A tyrosine on one helix of the target, a Crp/Fnr family transcriptional regulator from Collinsella, sits in the middle of the site covered by a three-helix minibinder of 66 residues.

Target sequence: MSLDPNFFCQYAPCDNQNLLAELVAMASIQQFQKREIILEMGTQQKWFYLLKQGVACSYSLQSDGSEITDCIMAEPGMPVMPSPEFDIPSPTYIEALTDCTLVLLKISDVQNKAQYNPGLATLINRYLSRAWHDHYKTESALRLLPARDRYKWFLEEYPGVIDRVPHSRISSFLGMSPITLSRVRANI

Starting binder: MSPELEEALRRLDEEIRAEAEGLSFHEMYRLFKRKVEEFAAERGISDWEAFDMFFEYLRLLRARSR

The two are predicted to dock like this:
Amino acid sequence: MSLDPNFFCQYAPCDNQNLLAELVAMASIQQFQKREIILEMGTQQKWFYLLKQGVACSYSLQSDGSEITDCIMAEPGMPVMPSPEFDIPSPTYIEALTDCTLVLLKISDVQNKAQYNPGLATLINRYLSRAWHDHYKTESALRLLPARDRYKWFLEEYPGVIDRVPHSRISSFLGMSPITLSRVRANI
Amino acid sequence: MSPELEEALRRLDEEIRAEAEGLSFHEMYRLFKRKVEEFAAERGISDWEAFDMFFEYLRLLRARSR
């Protein structure tokens, strides 16, 4: 399956066509089935994953074995990564919540190219900046909005996701019980 | 986390929540970002370091209230 070079400018702007073509040449595509673990917590990170299709999440385990979902990734082109730090073992699990198609770039290849390609370094910086702003939005919603408004925020920011992923993942992500989420959904 | 830093992060959280009253979500998001950047400047640290400290603090608060 060929990859459209404009895939790499969906999440953050880039008009450098030579760079986009080079990224296509470096990339591979992998399918993940619903519930498949894309990246296991504690393992060495080898790949930049970018979302082509589907929904994934990032979660950690509590001491009692419960799963805390800290990110839902549903936007085509966005990074499917546990953190901005690539040089550490993964701090979370990454799991496919639907069937997913991911674009893979070896971290080492990207890092080596970025040392001598200012356009790639700029693009990476734009990806990180956008991911950082999205993280701010999520933290603001969790800290400052009551449950009903967090749910409304979720519907606006994650269009079409509510009916595609498990109820428990959404309630965990929004910091509310499954019962509270059910009540909020019923009253919208 | 030192007791001084924890108290400073607690005050930052209180300021954000107090000033957020009556704001739209877009205004709340910009307030949140601005306050963390001001905290960074006051302490002579990068915006990234301040964000990391504050988000870890908030994550710990959420864990305690579960």

All structures here are predicted, and every binding outcome is computed from them rather than measured. Each round mutates the working design, the best binder so far.

In round 1, does the Lys33→Gln + Leu60→Gln variant bind less well than the starting binder?

Result: No, it is predicted to bind better, and becomes the working design. Position 33, on helix 2, rests against target Tyr136 before and after, while position 60, on helix 3, has no lasting contact either way. The contacts do not explain the gain.

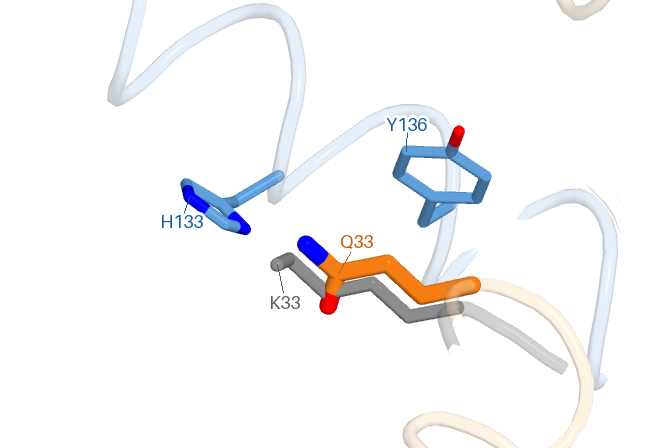
Lys33→Gln near target His133 and Tyr136, with the old side chain gray, the new one orange and target residues blue. These views use one predicted model apiece and draw its polar contacts as dashes; the text goes by what most predictions agree on, which may be fewer bonds.

What does Asp13→Asn + Phe51→Leu do to affinity in round 2?

Result: It greatly reduces predicted affinity. Asp13, on helix 1, forms a salt bridge with target Arg143, and Phe51, on helix 3, lies against target Trp132, His135 and Tyr136. The variant cannot be placed reliably; losing the charge, the ring or both may be responsible.

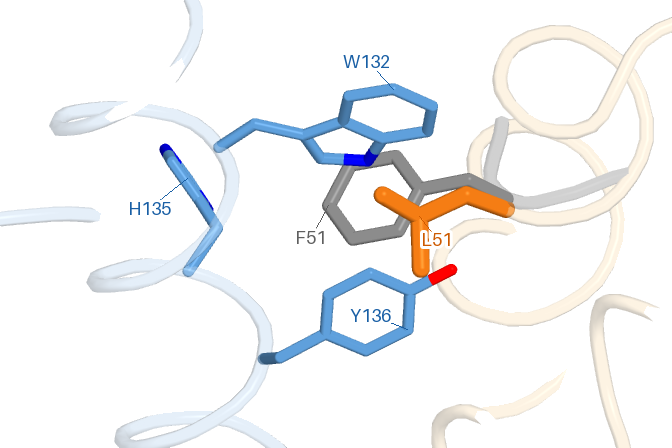
Phe51→Leu, overlaid on the earlier pose, with target Trp132, His135 and Tyr136.

How would binding shift if the binder took on Phe55→Lys in round 3?

Result: It is predicted to strengthen greatly, and Lys55 is kept. On helix 3, phenylalanine touches target Tyr136 and Glu139. Lysine keeps the Glu139 contact and forms a salt bridge with target Asp70, so a positive charge seems to suit this acidic patch. Binder Phe51 also gains target Glu139, and binder Arg59 meets target Ile68.

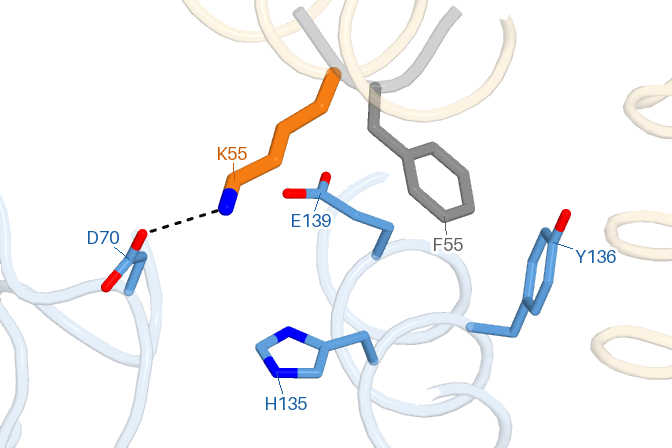
Phe55→Lys with target Asp70, Tyr136 and Glu139.

What change in affinity follows Tyr29→Gln + Phe51→Trp in round 4?

Result: Predicted affinity falls steeply. Position 29, on helix 2, keeps target Lys137 but loses His133. Trp51 adds target Trp132 to the old ring's contacts, yet binder Lys55 loses its salt bridge. The bulkier ring may displace helix 3, though neither mutation is isolated.

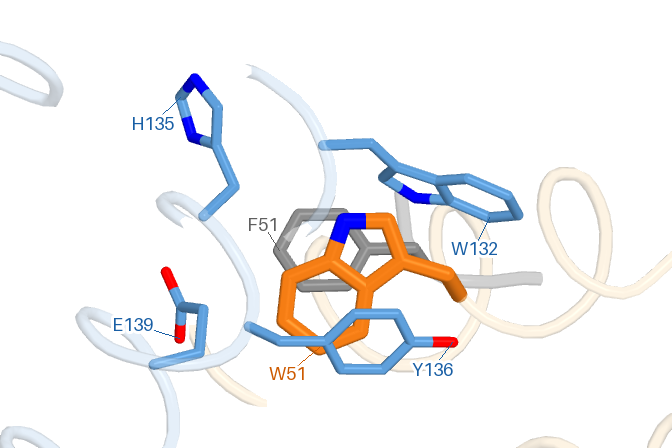
Phe51→Trp with target Trp132, His135, Tyr136 and Glu139.

What is the effect of Arg17→Leu + Tyr29→Pro in round 5?

Result: Positive, as modelled, and both mutations carry forward. On helix 1, Arg17 holds a like charge near target Arg143, whereas leucine packs against it, plausibly relieving repulsion. Pro29 trades target His133 for Tyr136 and keeps Lys137. Target Leu144 passes from binder Ile16 and Ala20 to Phe25 and Phe32, and Phe32 also reaches target Arg143. Either mutation could supply the gain.

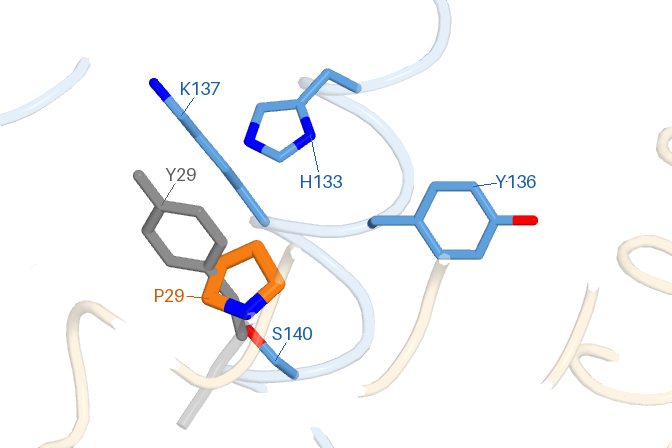
Tyr29→Pro with target His133, Tyr136 and Lys137.

Does round 6's Pro29→Lys + Arg66→Lys variant bind less well than the working design?

Result: Yes, far less well in the prediction. Lys29 leaves target Tyr136 and touches only the like-charged Lys137. At the binder's tail, Lys66 loses arginine's hydrogen bond to the backbone of target Gly175. Binder Phe25 and Phe32 also release target Leu144.

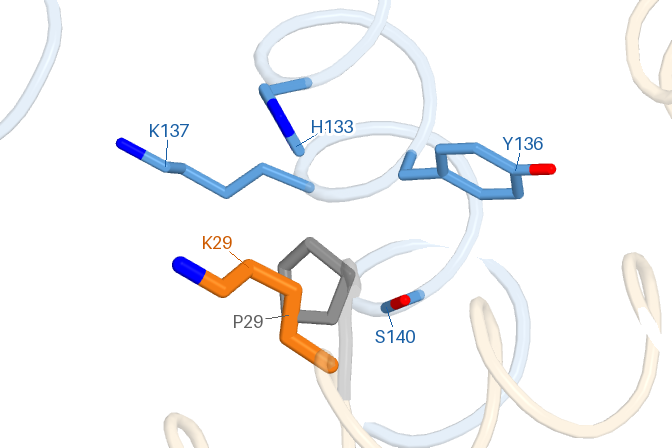
Pro29→Lys with target Tyr136 and Lys137.

What does Pro29→Tyr + Leu58→Phe do to affinity in round 7?

Result: It sharply reduces predicted affinity. Tyr29 hydrogen-bonds to target His133 but loses Tyr136, while position 58, on helix 3, stays against target Arg143. Binder Phe25 and Phe32 again lose target Leu144, suggesting that a large residue at 29 disturbs how helix 2 sits.

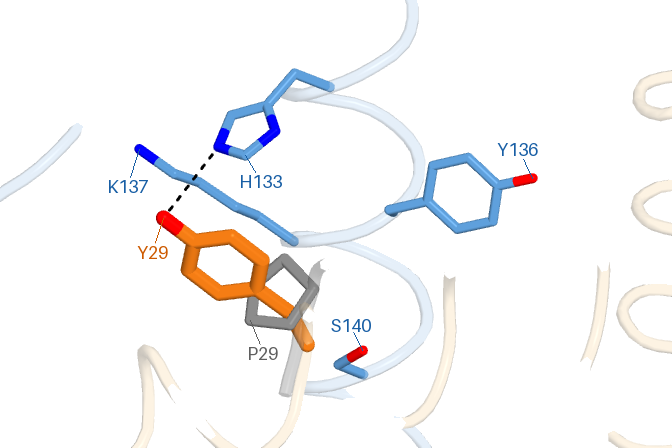
Pro29→Tyr with target His133, Tyr136 and Lys137.

How would binding shift with Phe25→Ile + Pro29→Tyr in round 8?

Result: It is expected to weaken greatly. Phe25, on helix 2, spans target Ser140, Ala141, Leu144, Leu145 and Trp153; isoleucine only grazes the last two. Tyr29 gives up target Tyr136, and its new hydrogen bond to Trp153 apparently cannot offset the lost packing.

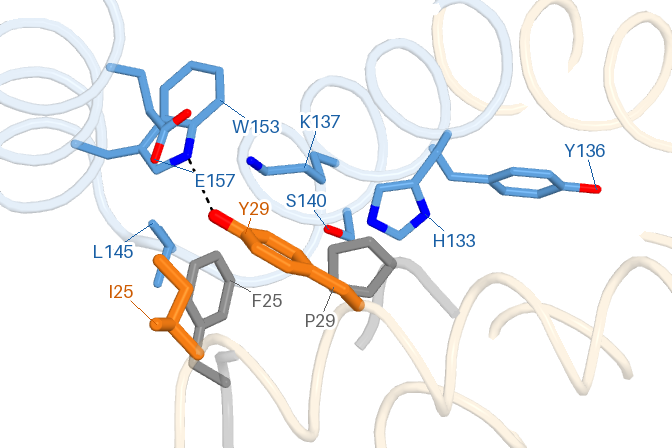
Phe25→Ile + Pro29→Tyr with target Lys137, Leu145 and Trp153.

What change in affinity follows Val36→Phe + Leu61→Gln in round 9?

Result: Predicted affinity falls a long way. Position 36, on helix 2, still meets target Tyr136, and position 61, on helix 3, loses a faint touch on target Arg143. Hydrogen bonds from binder Gln33 to target His133 and binder Ser46 to target Glu85 disappear, perhaps because the new ring crowds the interface.

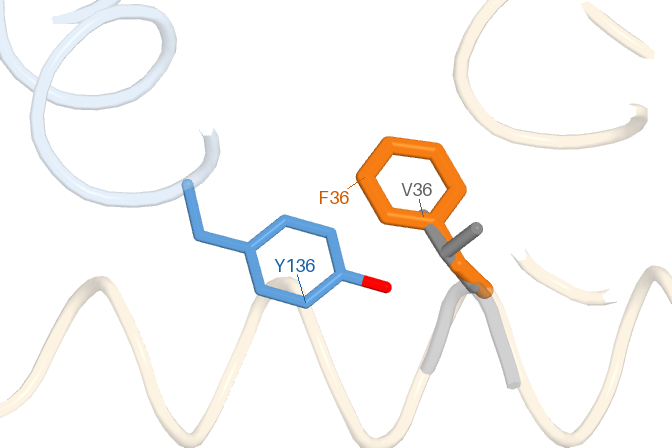
Val36→Phe with target Tyr136.

What is the effect of Phe25→Ile + Gln33→Lys in round 10?

Result: Negative, as predicted affinity drops. Ile25 retains only target Leu145. Lys33 stays on target Tyr136 but lacks glutamine's hydrogen bond to His133. Either loss could matter.

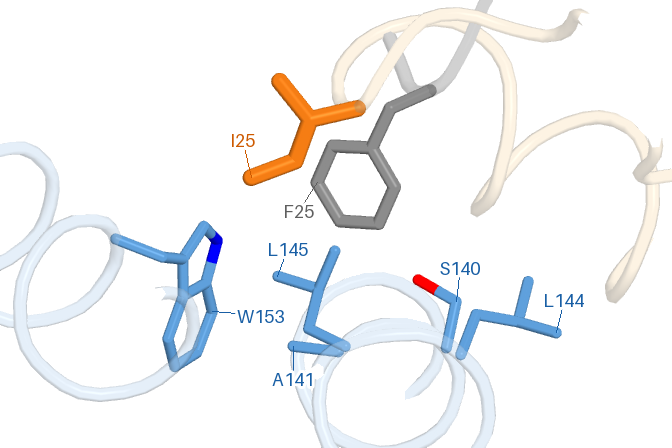
Phe25→Ile with target Leu144, Leu145 and Trp153.

Does round 11's Phe32→Met + Phe51→His variant bind less well than the working design?

Result: Yes, its modelled binding is much weaker. On helix 2, Met32 exchanges target Ser140, Arg143 and Leu144 for Tyr136. His51 keeps target Trp132 and hydrogen-bonds to Tyr136, but loses His135 and Glu139. The polar bond seems a poor trade for broad nonpolar coverage.

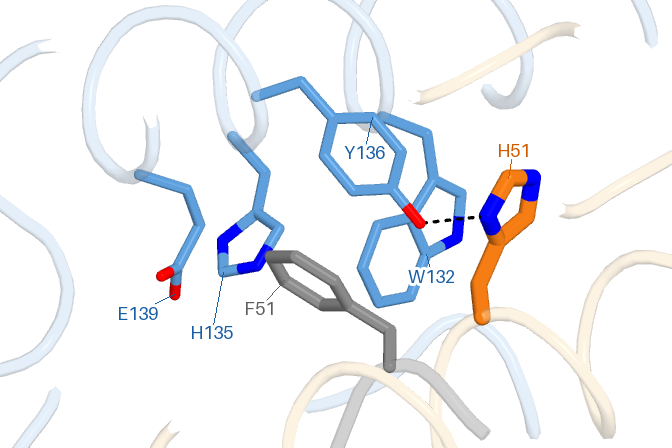
Phe51→His with target Trp132, His135, Tyr136 and Glu139.

What does Phe32→Val alone do to affinity in round 12?

Result: It greatly reduces computed affinity. Valine touches target Tyr136 and Ser140 but misses Arg143 and Leu144, as methionine does. The ring's reach toward that pair probably matters.

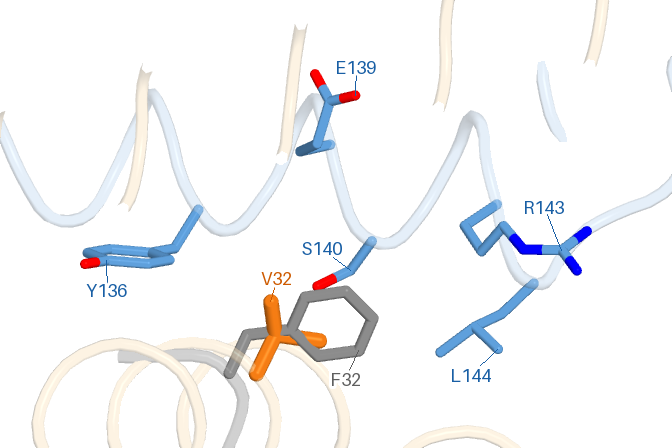
Phe32→Val with target Tyr136, Ser140, Arg143 and Leu144.

How would binding shift with Phe51→Met + Leu58→Asn in round 13?

Result: It is predicted to stay about the same, so the working design stands. Flexible, nonpolar methionine covers the same target residues as Phe51. Asn58 swaps contact with target Arg143 for a hydrogen bond to Glu139, and binder Lys55 gains one to target His135.

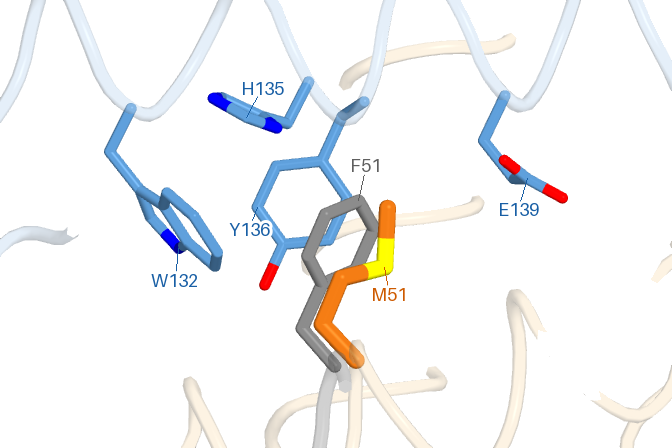
Phe51→Met with target Trp132, His135, Tyr136 and Glu139.

What change in affinity follows Phe25→Tyr in round 14?

Result: Predicted affinity falls sharply. Tyrosine keeps target Leu145 and Trp153 but loses Ser140, Ala141 and Leu144. The added hydroxyl probably fits poorly in this largely nonpolar patch.

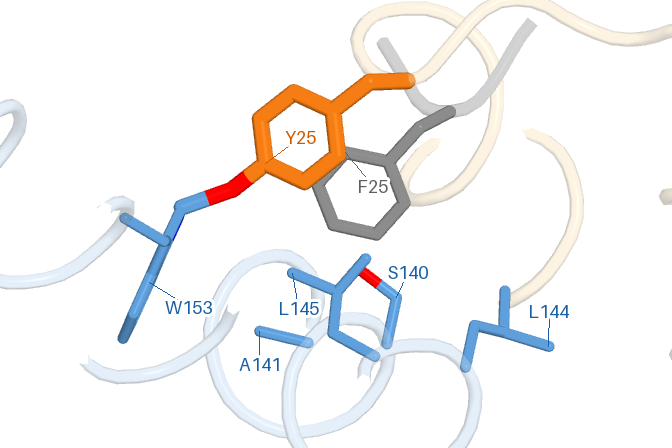
Phe25→Tyr with target Ala141, Leu144, Leu145 and Trp153.

Briefly, what is the effect of Met28→Leu in round 15?

Result: Strongly negative, by prediction. Both side chains reach target Leu144 from helix 2, but binder Phe25 now loses target Ala141 and Leu144. Branched leucine may hinder the neighbouring ring where slender methionine accommodates it.

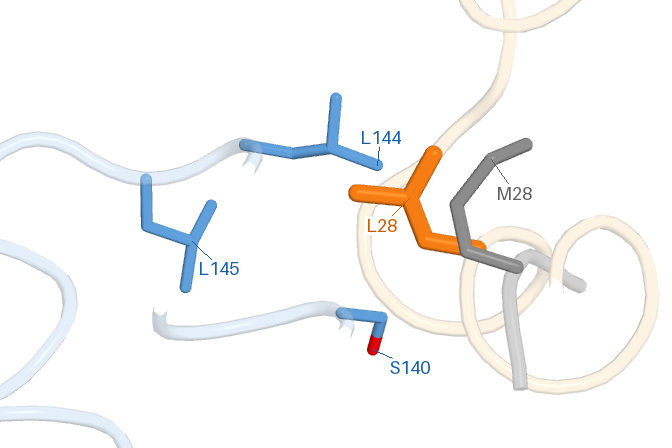
Met28→Leu with target Ser140, Leu144 and Leu145.

Does round 16's Arg30→Lys + Phe51→Met variant bind less well than the working design?

Result: Yes, it is predicted to bind less well. Arg30, on helix 2, leans on target His133, which lysine merely brushes. Met51 again preserves the ring's contacts. That points toward Lys30, although Asn58 could be masking a cost of methionine in round 13.

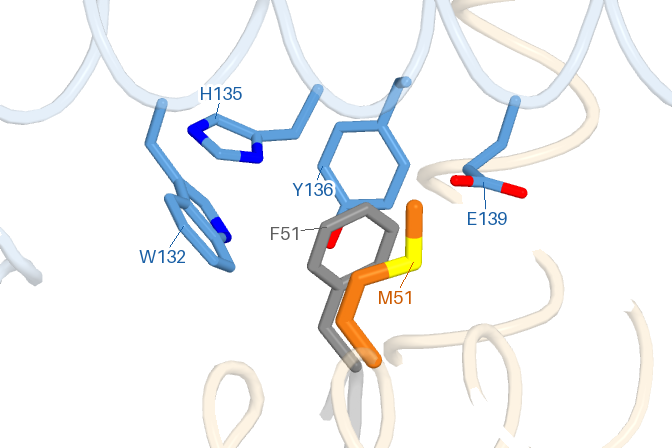
Phe51→Met beside target Trp132, His135, Tyr136 and Glu139.

What does Pro29→Tyr + Gln33→Arg do to affinity in round 17?

Result: It reduces predicted affinity severely. Arg33 stays on target Tyr136 but loses the hydrogen bond to His133, which Tyr29 now makes. As in every variant replacing Pro29, binder Phe32 parts from target Arg143 and Leu144.

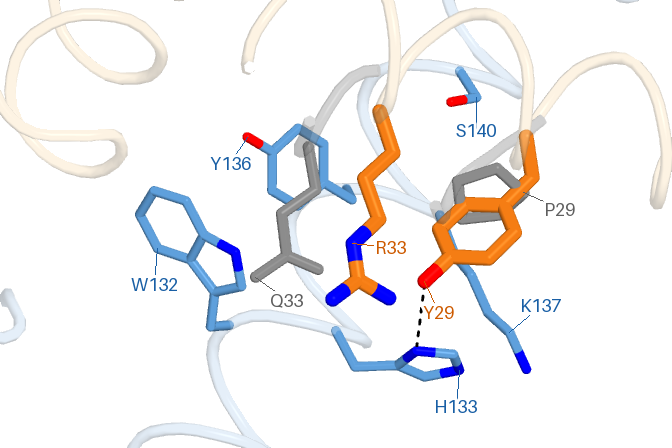
Pro29→Tyr + Gln33→Arg with target His133, Tyr136 and Lys137.

How would binding shift with Phe25→Ile alone in round 18?

Result: It is expected to weaken. Of the ring's target partners, the shorter isoleucine keeps only Leu145. This could account for round 10, and suggests that Tyr29 contributes to the larger drop in round 8.

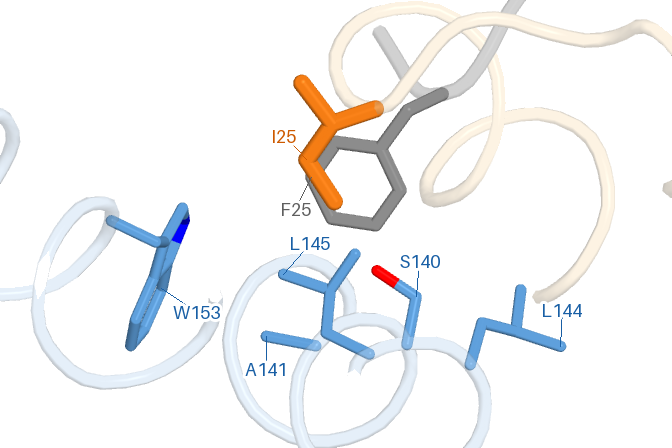
Phe25→Ile beside target Ser140, Ala141, Leu144, Leu145 and Trp153.

The best design overall comes from round 5 and carries Arg17→Leu + Tyr29→Pro + Lys33→Gln + Phe55→Lys + Leu60→Gln. Its interface is modelled with confidence, and it is predicted to bind far better than the start.

Final binder: MSPELEEALRRLDEEILAEAEGLSFHEMPRLFQRKVEEFAAERGISDWEAFDMFKEYLRQLRARSR

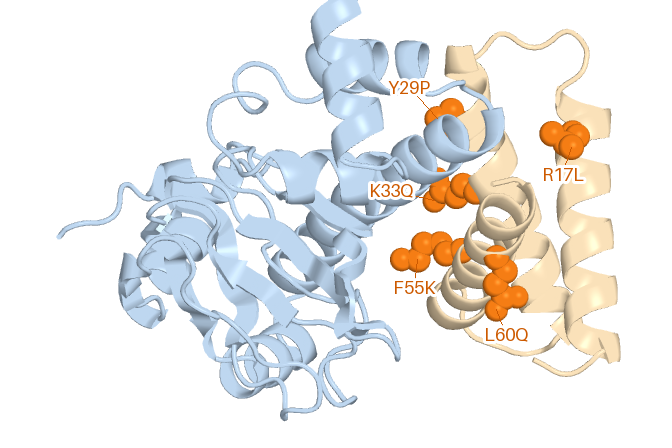
The final complex, with the target pale blue, the binder pale orange and side chains differing from the start as orange spheres.

What does this target want from a binder? The predictions favor a nonpolar cluster of binder Phe25, Met28 and Phe32 around target Leu144, with Phe25 extending to target Leu145 and Trp153. Against target Trp132, His135 and Tyr136, they favor phenylalanine at 51, with methionine a possible substitute. The clearest single gain is a positive charge at 55, facing target Asp70 and Glu139.

With less certainty, since these were changed in pairs, they favor binder Asp13 and an uncharged Leu17 beside target Arg143, compact Pro29 and Val36 on target Tyr136, and Arg30 and Gln33 at target His133. They disfavor shrinking the rings at 25 or 32, a hydroxyl at 25, leucine at 28 and, probably, large side chains at 29.